# Mutating a Minibinder Against a GNAT Family Acetyltransferase

The target is a GNAT family N-acetyltransferase from Pseudonocardiaceae, possibly one domain of a larger protein. Its binding site combines strand and helix surfaces near the N-terminus with neighbouring loops, and faces a 66-residue minibinder with two main helices. All structures and binding effects here come from computational models, not measurements.

Target sequence: MTELYIRSACSADLEPFAAAFGDHRYFTDRLTRQKNGRGVLFLAWLDYSLAGNVYLWLEEAEERPIREQLPGVALLTHLQVRDELRNRGVGQALVAAVERRLVEAGRDRVALAVLTDNHDAARLYDRLDYRDWGHGEVICYAQRRLPGGGILEEPERCHVLTKDLAKPSAPPPRTESSVVGVSRQG

Starting binder: MKIPESLAEMEASIRSMEGYLEFLREQIANGDSDNAPEVRELLRRPQGAYKRLLRKYKEAEAESRQ

Each round mutates the best design so far, called the parent sequence, and is compared with it. Mutations always refer to the binder.

## Round 1: M17Q/P46T

Met17, in binder helix 1, rests against target Trp45, while Pro46, in helix 2, grazes target Tyr5. Replacing both is predicted to weaken binding. The variant has no reliable bound position. A polar glutamine may suit the aromatic surface less well than methionine, but the two effects cannot be separated.

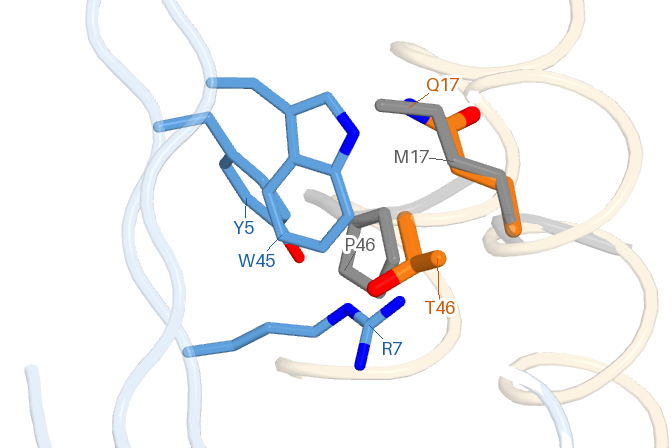
M17Q/P46T laid onto the parent's pose near target Tyr5, Arg7 and Trp45, with old side chains gray, new ones orange and target residues blue. Each close-up shows one of several predicted models, with close polar atoms joined by dashes; a bond that most other predictions lack is treated as absent in the text.

## Round 2: R45V

Arg45, in binder helix 2, lies against target Tyr5. With valine there, the modelled interaction is essentially unchanged. The binder moves somewhat and the shorter side chain only brushes Tyr5, suggesting that the arginine contact adds little.

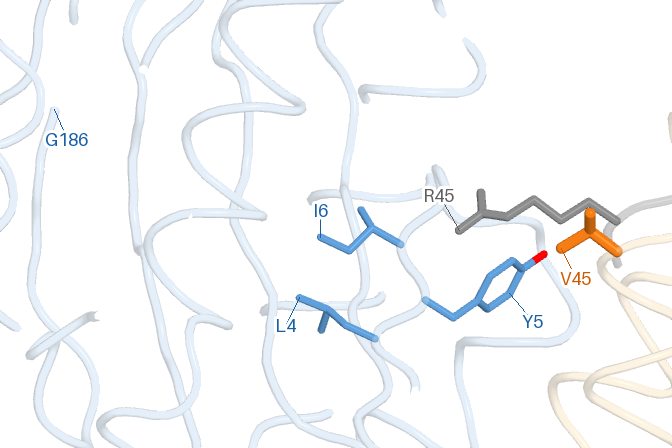
R45V with target Leu4, Tyr5, Ile6 and Gly186.

## Round 3: L42Y/A49V

Neither Leu42 nor Ala49, both in binder helix 2, consistently touches the target. Together, the mutations are predicted to strengthen binding greatly, and the variant becomes the parent sequence. Val49 meets target Tyr5, Tyr42 makes no lasting contact, and binder Met17 leaves target Trp45 as the binder repositions. Valine's extra bulk plausibly fills space beside the Tyr5 ring, although neither mutation is tested alone.

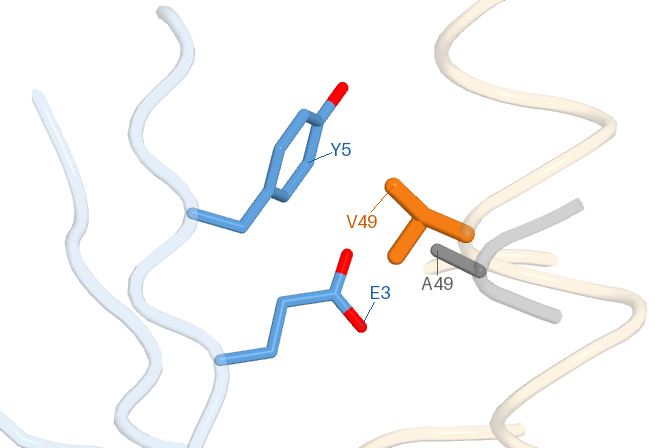
A49V with target Glu3 and Tyr5.

## Round 4: S6D

Ser6, in the loop before binder helix 1, sits against target Tyr48. Aspartate leaves predicted binding about the same. The contact disappears, so it is probably dispensable.

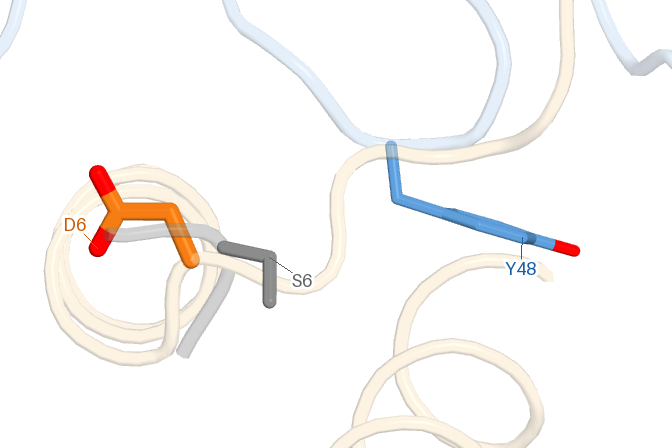
S6D with target Tyr48.

## Round 5: M17Y/R52H

Binder Met17 now leans on target Tyr5, and Arg52, in helix 2, forms a salt bridge with target Glu3. The modelled interaction gets much weaker when both are replaced. Tyr17 reaches target Tyr5 and Trp45, but His52 loses the bridge, and binder Ser16 loses its backbone hydrogen bond with target Arg7. Histidine is shorter than arginine and mostly uncharged, making it a poor partner for glutamate; the bulky tyrosine may also disturb its neighbours.

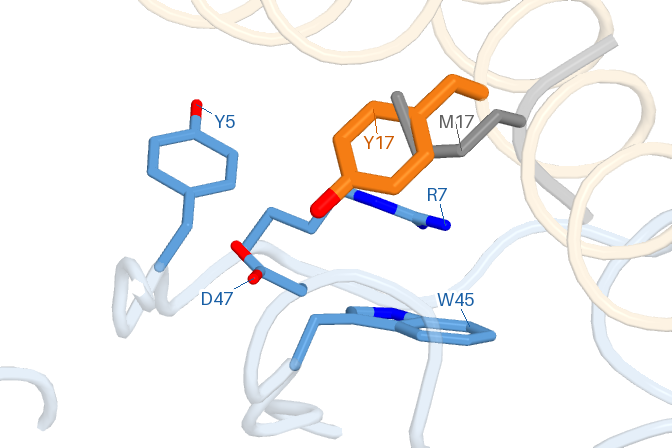
M17Y with target Tyr5, Arg7, Trp45 and Asp47.

## Round 6: F23L/P46I

Phe23, in binder helix 1, covers target Cys10, and binder Pro46 skims target Tyr5. This pair is predicted to weaken binding. The binder adopts another orientation, with Leu23 against target Ala12 and Ile46 against target Tyr48. These contacts apparently fail to compensate for the old arrangement, and either mutation could be responsible.

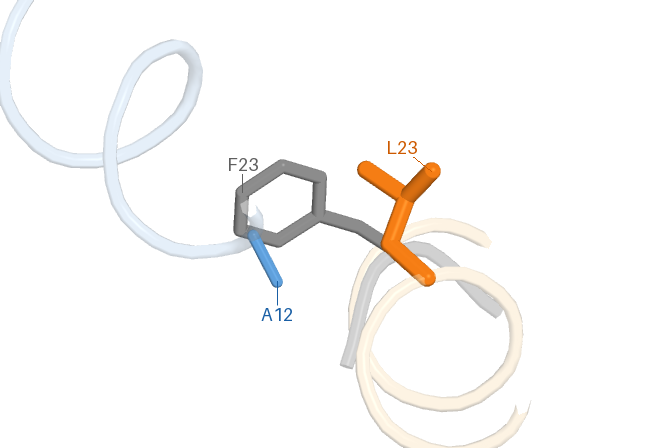
F23L beside target Ala12, with the old binder laid onto the new pose.

## Round 7: S16G

Ser16, in binder helix 1, makes a backbone hydrogen bond with target Arg7 and also hydrogen bonds to target Asp13. Glycine makes the modelled interaction much weaker. No dependable docking emerges. Removing the hydroxyl probably costs a polar anchor, and glycine's flexibility may loosen the helix.

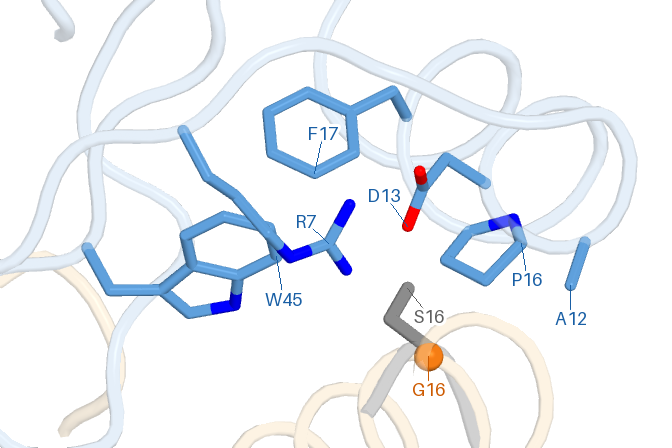
S16G laid onto the parent's pose, with target Arg7, Ala12, Asp13, Pro16, Phe17 and Trp45.

## Round 8: S16P/R52E

Binder Ser16 bonds with target Arg7 and Asp13, while binder Arg52 pairs with target Glu3. Changing both is predicted to weaken binding severely. The binder's placement becomes uncertain. Either mutation could explain this: proline lacks a hydroxyl and disrupts helices, while glutamate puts a negative charge opposite Glu3.

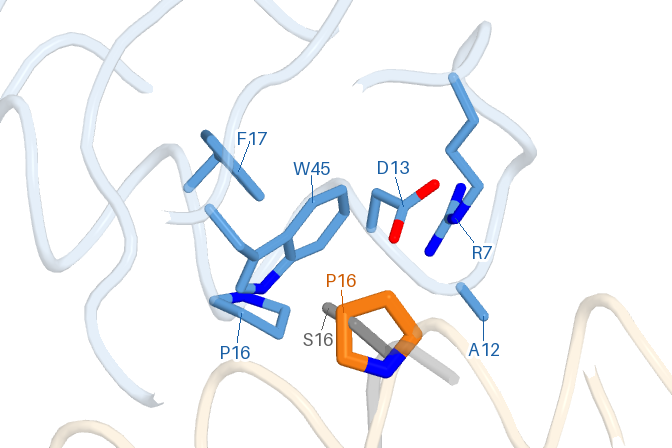
S16P laid onto the parent's pose, with target Arg7, Ala12, Asp13, Pro16, Phe17 and Trp45.

## Round 9: Y20N

Tyr20, in binder helix 1, lies across target Arg7 and Cys10. With asparagine, the modelled interaction becomes far weaker. The complex has no trustworthy arrangement, likely because a small amide cannot replace the broad ring covering those residues.

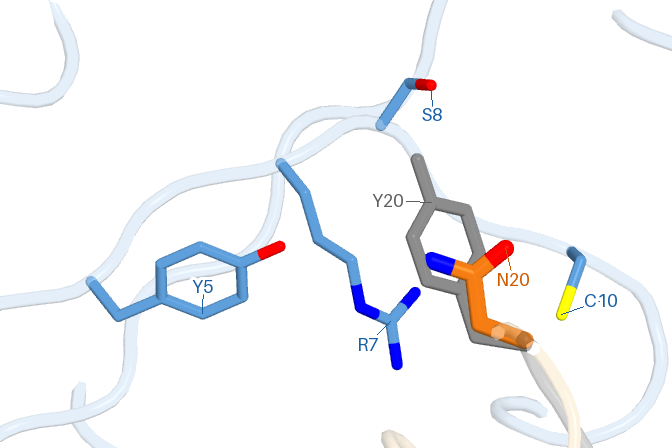
Y20N laid onto the parent's pose, with target Tyr5, Arg7, Ser8 and Cys10.

## Round 10: A12L

Ala12, in binder helix 1, only just reaches target Pro16. Leucine is predicted to strengthen binding and is carried forward. It nestles against target Pro16 and Ala19, and as the binder adjusts, its Ser16 also meets that proline and its Met17 regains target Trp45. The longer hydrophobic side chain seems to cover a nonpolar patch of target helix that alanine leaves exposed.

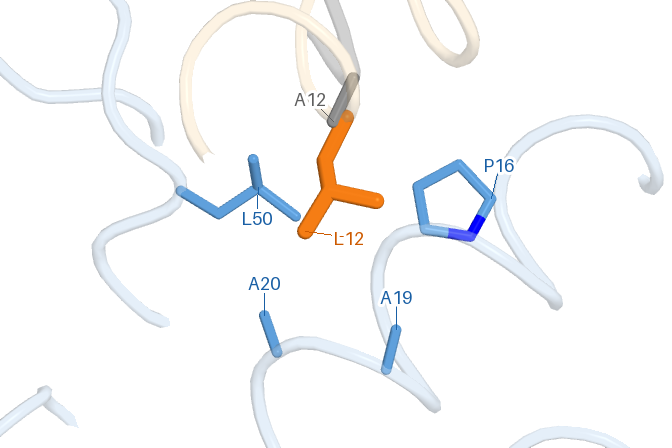
A12L with target Pro16, Ala19, Ala20 and Leu50.

## Round 11: P46A

Binder Pro46 remains in marginal contact with target Tyr5. The modelled interaction gets stronger with alanine, giving a new parent sequence. The contacts do not explain the gain: Ala46 is equally marginal, and with a change in seating, binder Met17 leaves target Trp45 and binder Arg45 loses a hydrogen bond to the target Leu4 backbone. Alanine may regularise helix 2. Threonine and isoleucine, present in earlier variants predicted to bind less well, favor helices less, though each accompanied another mutation.

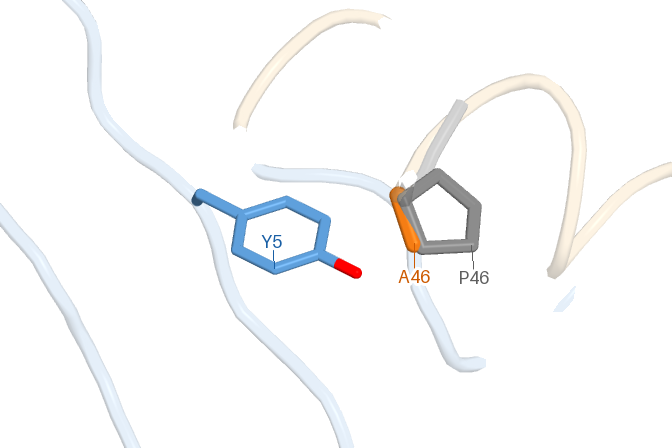
P46A with target Tyr5.

## Round 12: S13A/R45V

Ser13, in binder helix 1, hydrogen bonds to target Trp45 and the backbone of target Tyr48; binder Arg45 now has no persistent partner. The double mutation is predicted to weaken binding sharply. In the displaced binder, Ala13 only brushes target Trp45, Tyr48 and Leu50, Val45 grazes target Tyr5 and Val180, and Arg52 gains close contact with target Glu3. The missing serine hydroxyl is the likelier cause, since R45V alone was neutral, albeit in an earlier parent.

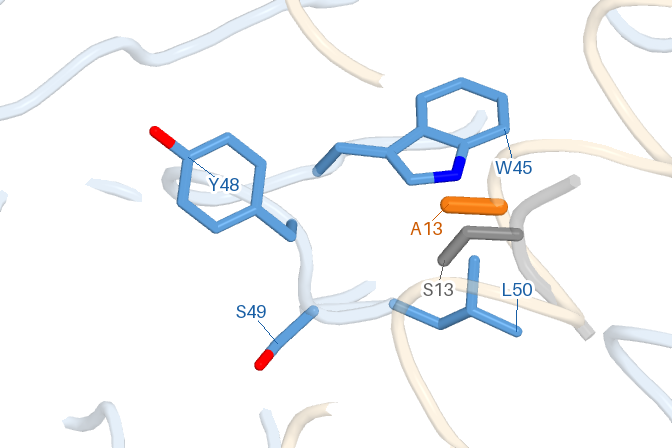
S13A with target Trp45, Tyr48, Ser49 and Leu50.

## Round 13: E38I

Glu38, in binder helix 2, has no regular contact with the target. Isoleucine makes no appreciable difference to the modelled interaction. It glances off target Arg174, probably too lightly to matter.

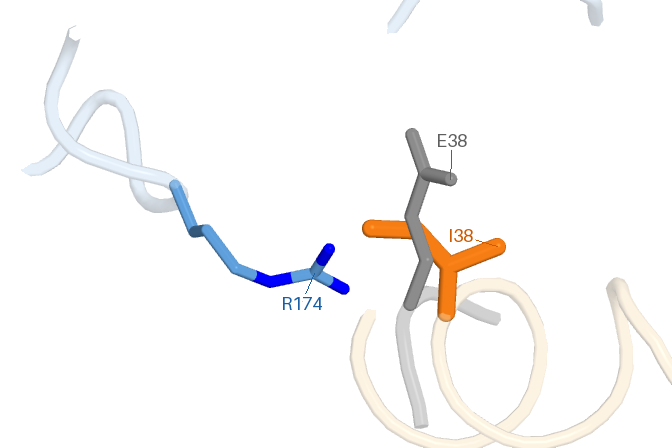
E38I with target Arg174.

## Round 14: S16G

Besides bonding with target Arg7 and Asp13, binder Ser16 now fits against target Pro16 and Trp45. Glycine in this parent is predicted to weaken binding greatly. The binder docks differently and Gly16 holds no stable contact. As in round 7, the serine appears to fix helix 1 in place.

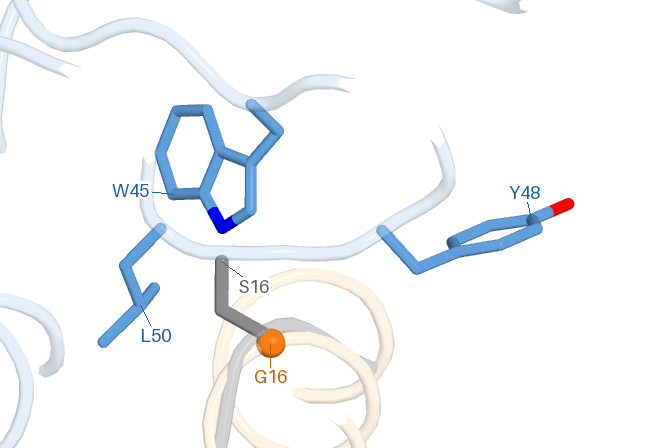
S16G with target Trp45, Tyr48 and Leu50, with the old binder laid onto the new pose.

## Round 15: L7I/F23E

In binder helix 1, Leu7 does not engage the target, while Phe23 rests on target Cys10. Predicted binding holds roughly level after both mutations, and the parent sequence stays. Ile7 remains unengaged, and Glu23 lightly touches target Cys10 and Ser11. The ring thus seems optional, which hints that isoleucine at 46 was the problem in round 6.

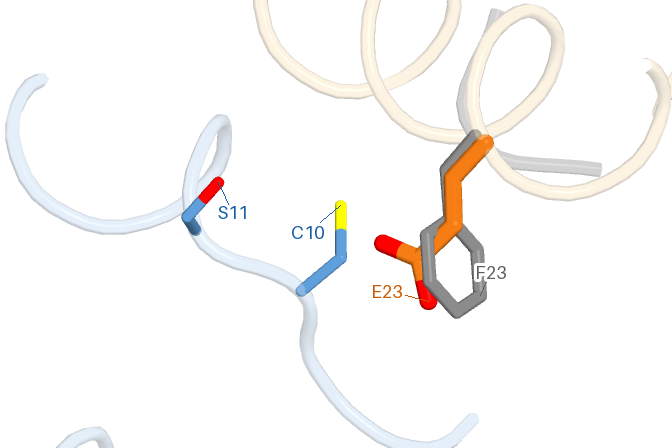
F23E with target Cys10 and Ser11.

## Round 16: K58E

Lys58, in binder helix 2, has no steady partner on the target. Reversing its charge leaves the modelled interaction much as it was. Glu58 also finds no partner, so the position is probably too remote to matter.

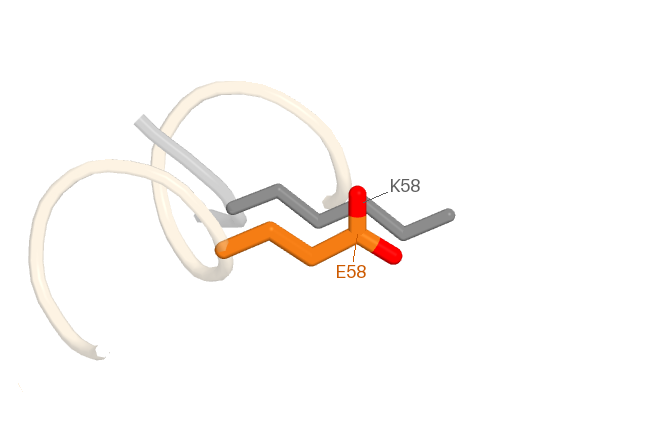
K58E, with no target residue close enough to be drawn.

## The Final Design and the Target's Preferences

The best design, from round 11, carries A12L/L42Y/P46A/A49V. Its interface is modelled with confidence, and it is predicted to bind far more strongly than the starting binder.

Final binder: MKIPESLAEMELSIRSMEGYLEFLREQIANGDSDNAPEVREYLRRAQGVYKRLLRKYKEAEAESRQ

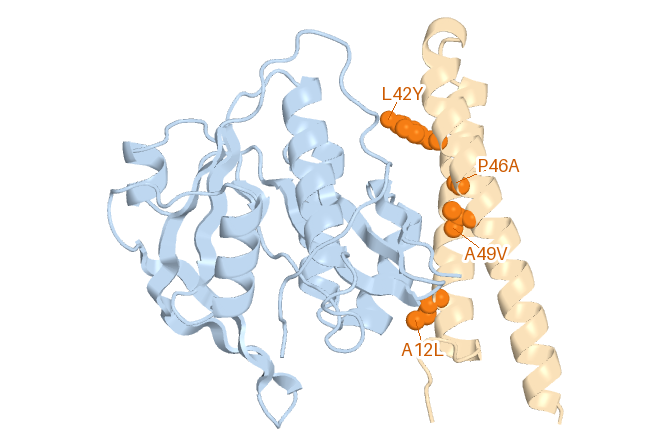
The final complex, with the target pale blue, the binder pale orange and side chains that differ from the start as orange spheres.

On binder helix 1, the predictions favor serine at 16, bonded to target Arg7 and Asp13, and probably serine at 13, bonded to target Trp45 and Tyr48. They favor a large aromatic side chain at 20, where tyrosine covers target Arg7 and Cys10 and, in the final model, hydrogen bonds to target Glu176. Position 12 suits a hydrophobic residue long enough to reach target Pro16 and Ala19. Binder Met17 is best retained beside target Tyr5, though its replacements were never tested alone.

On helix 2, they favor alanine over proline at 46 and the pairing of Tyr42 with Val49, which finally contact target Glu176 and Tyr5 respectively. Position 52 appears to need a long, positive side chain facing target Glu3. The salt bridge from binder Glu9 to target Arg82, and the contacts of binder Leu53 and Lys56 with target Tyr48, persist but are untested.

Binder positions 6, 7, 23, 38, 45 and 58 appear tolerant of change. The predictions argue against glycine or proline at 16, a small polar residue at 20, and variants that give up the Ser13 hydroxyl or the Arg52 charge.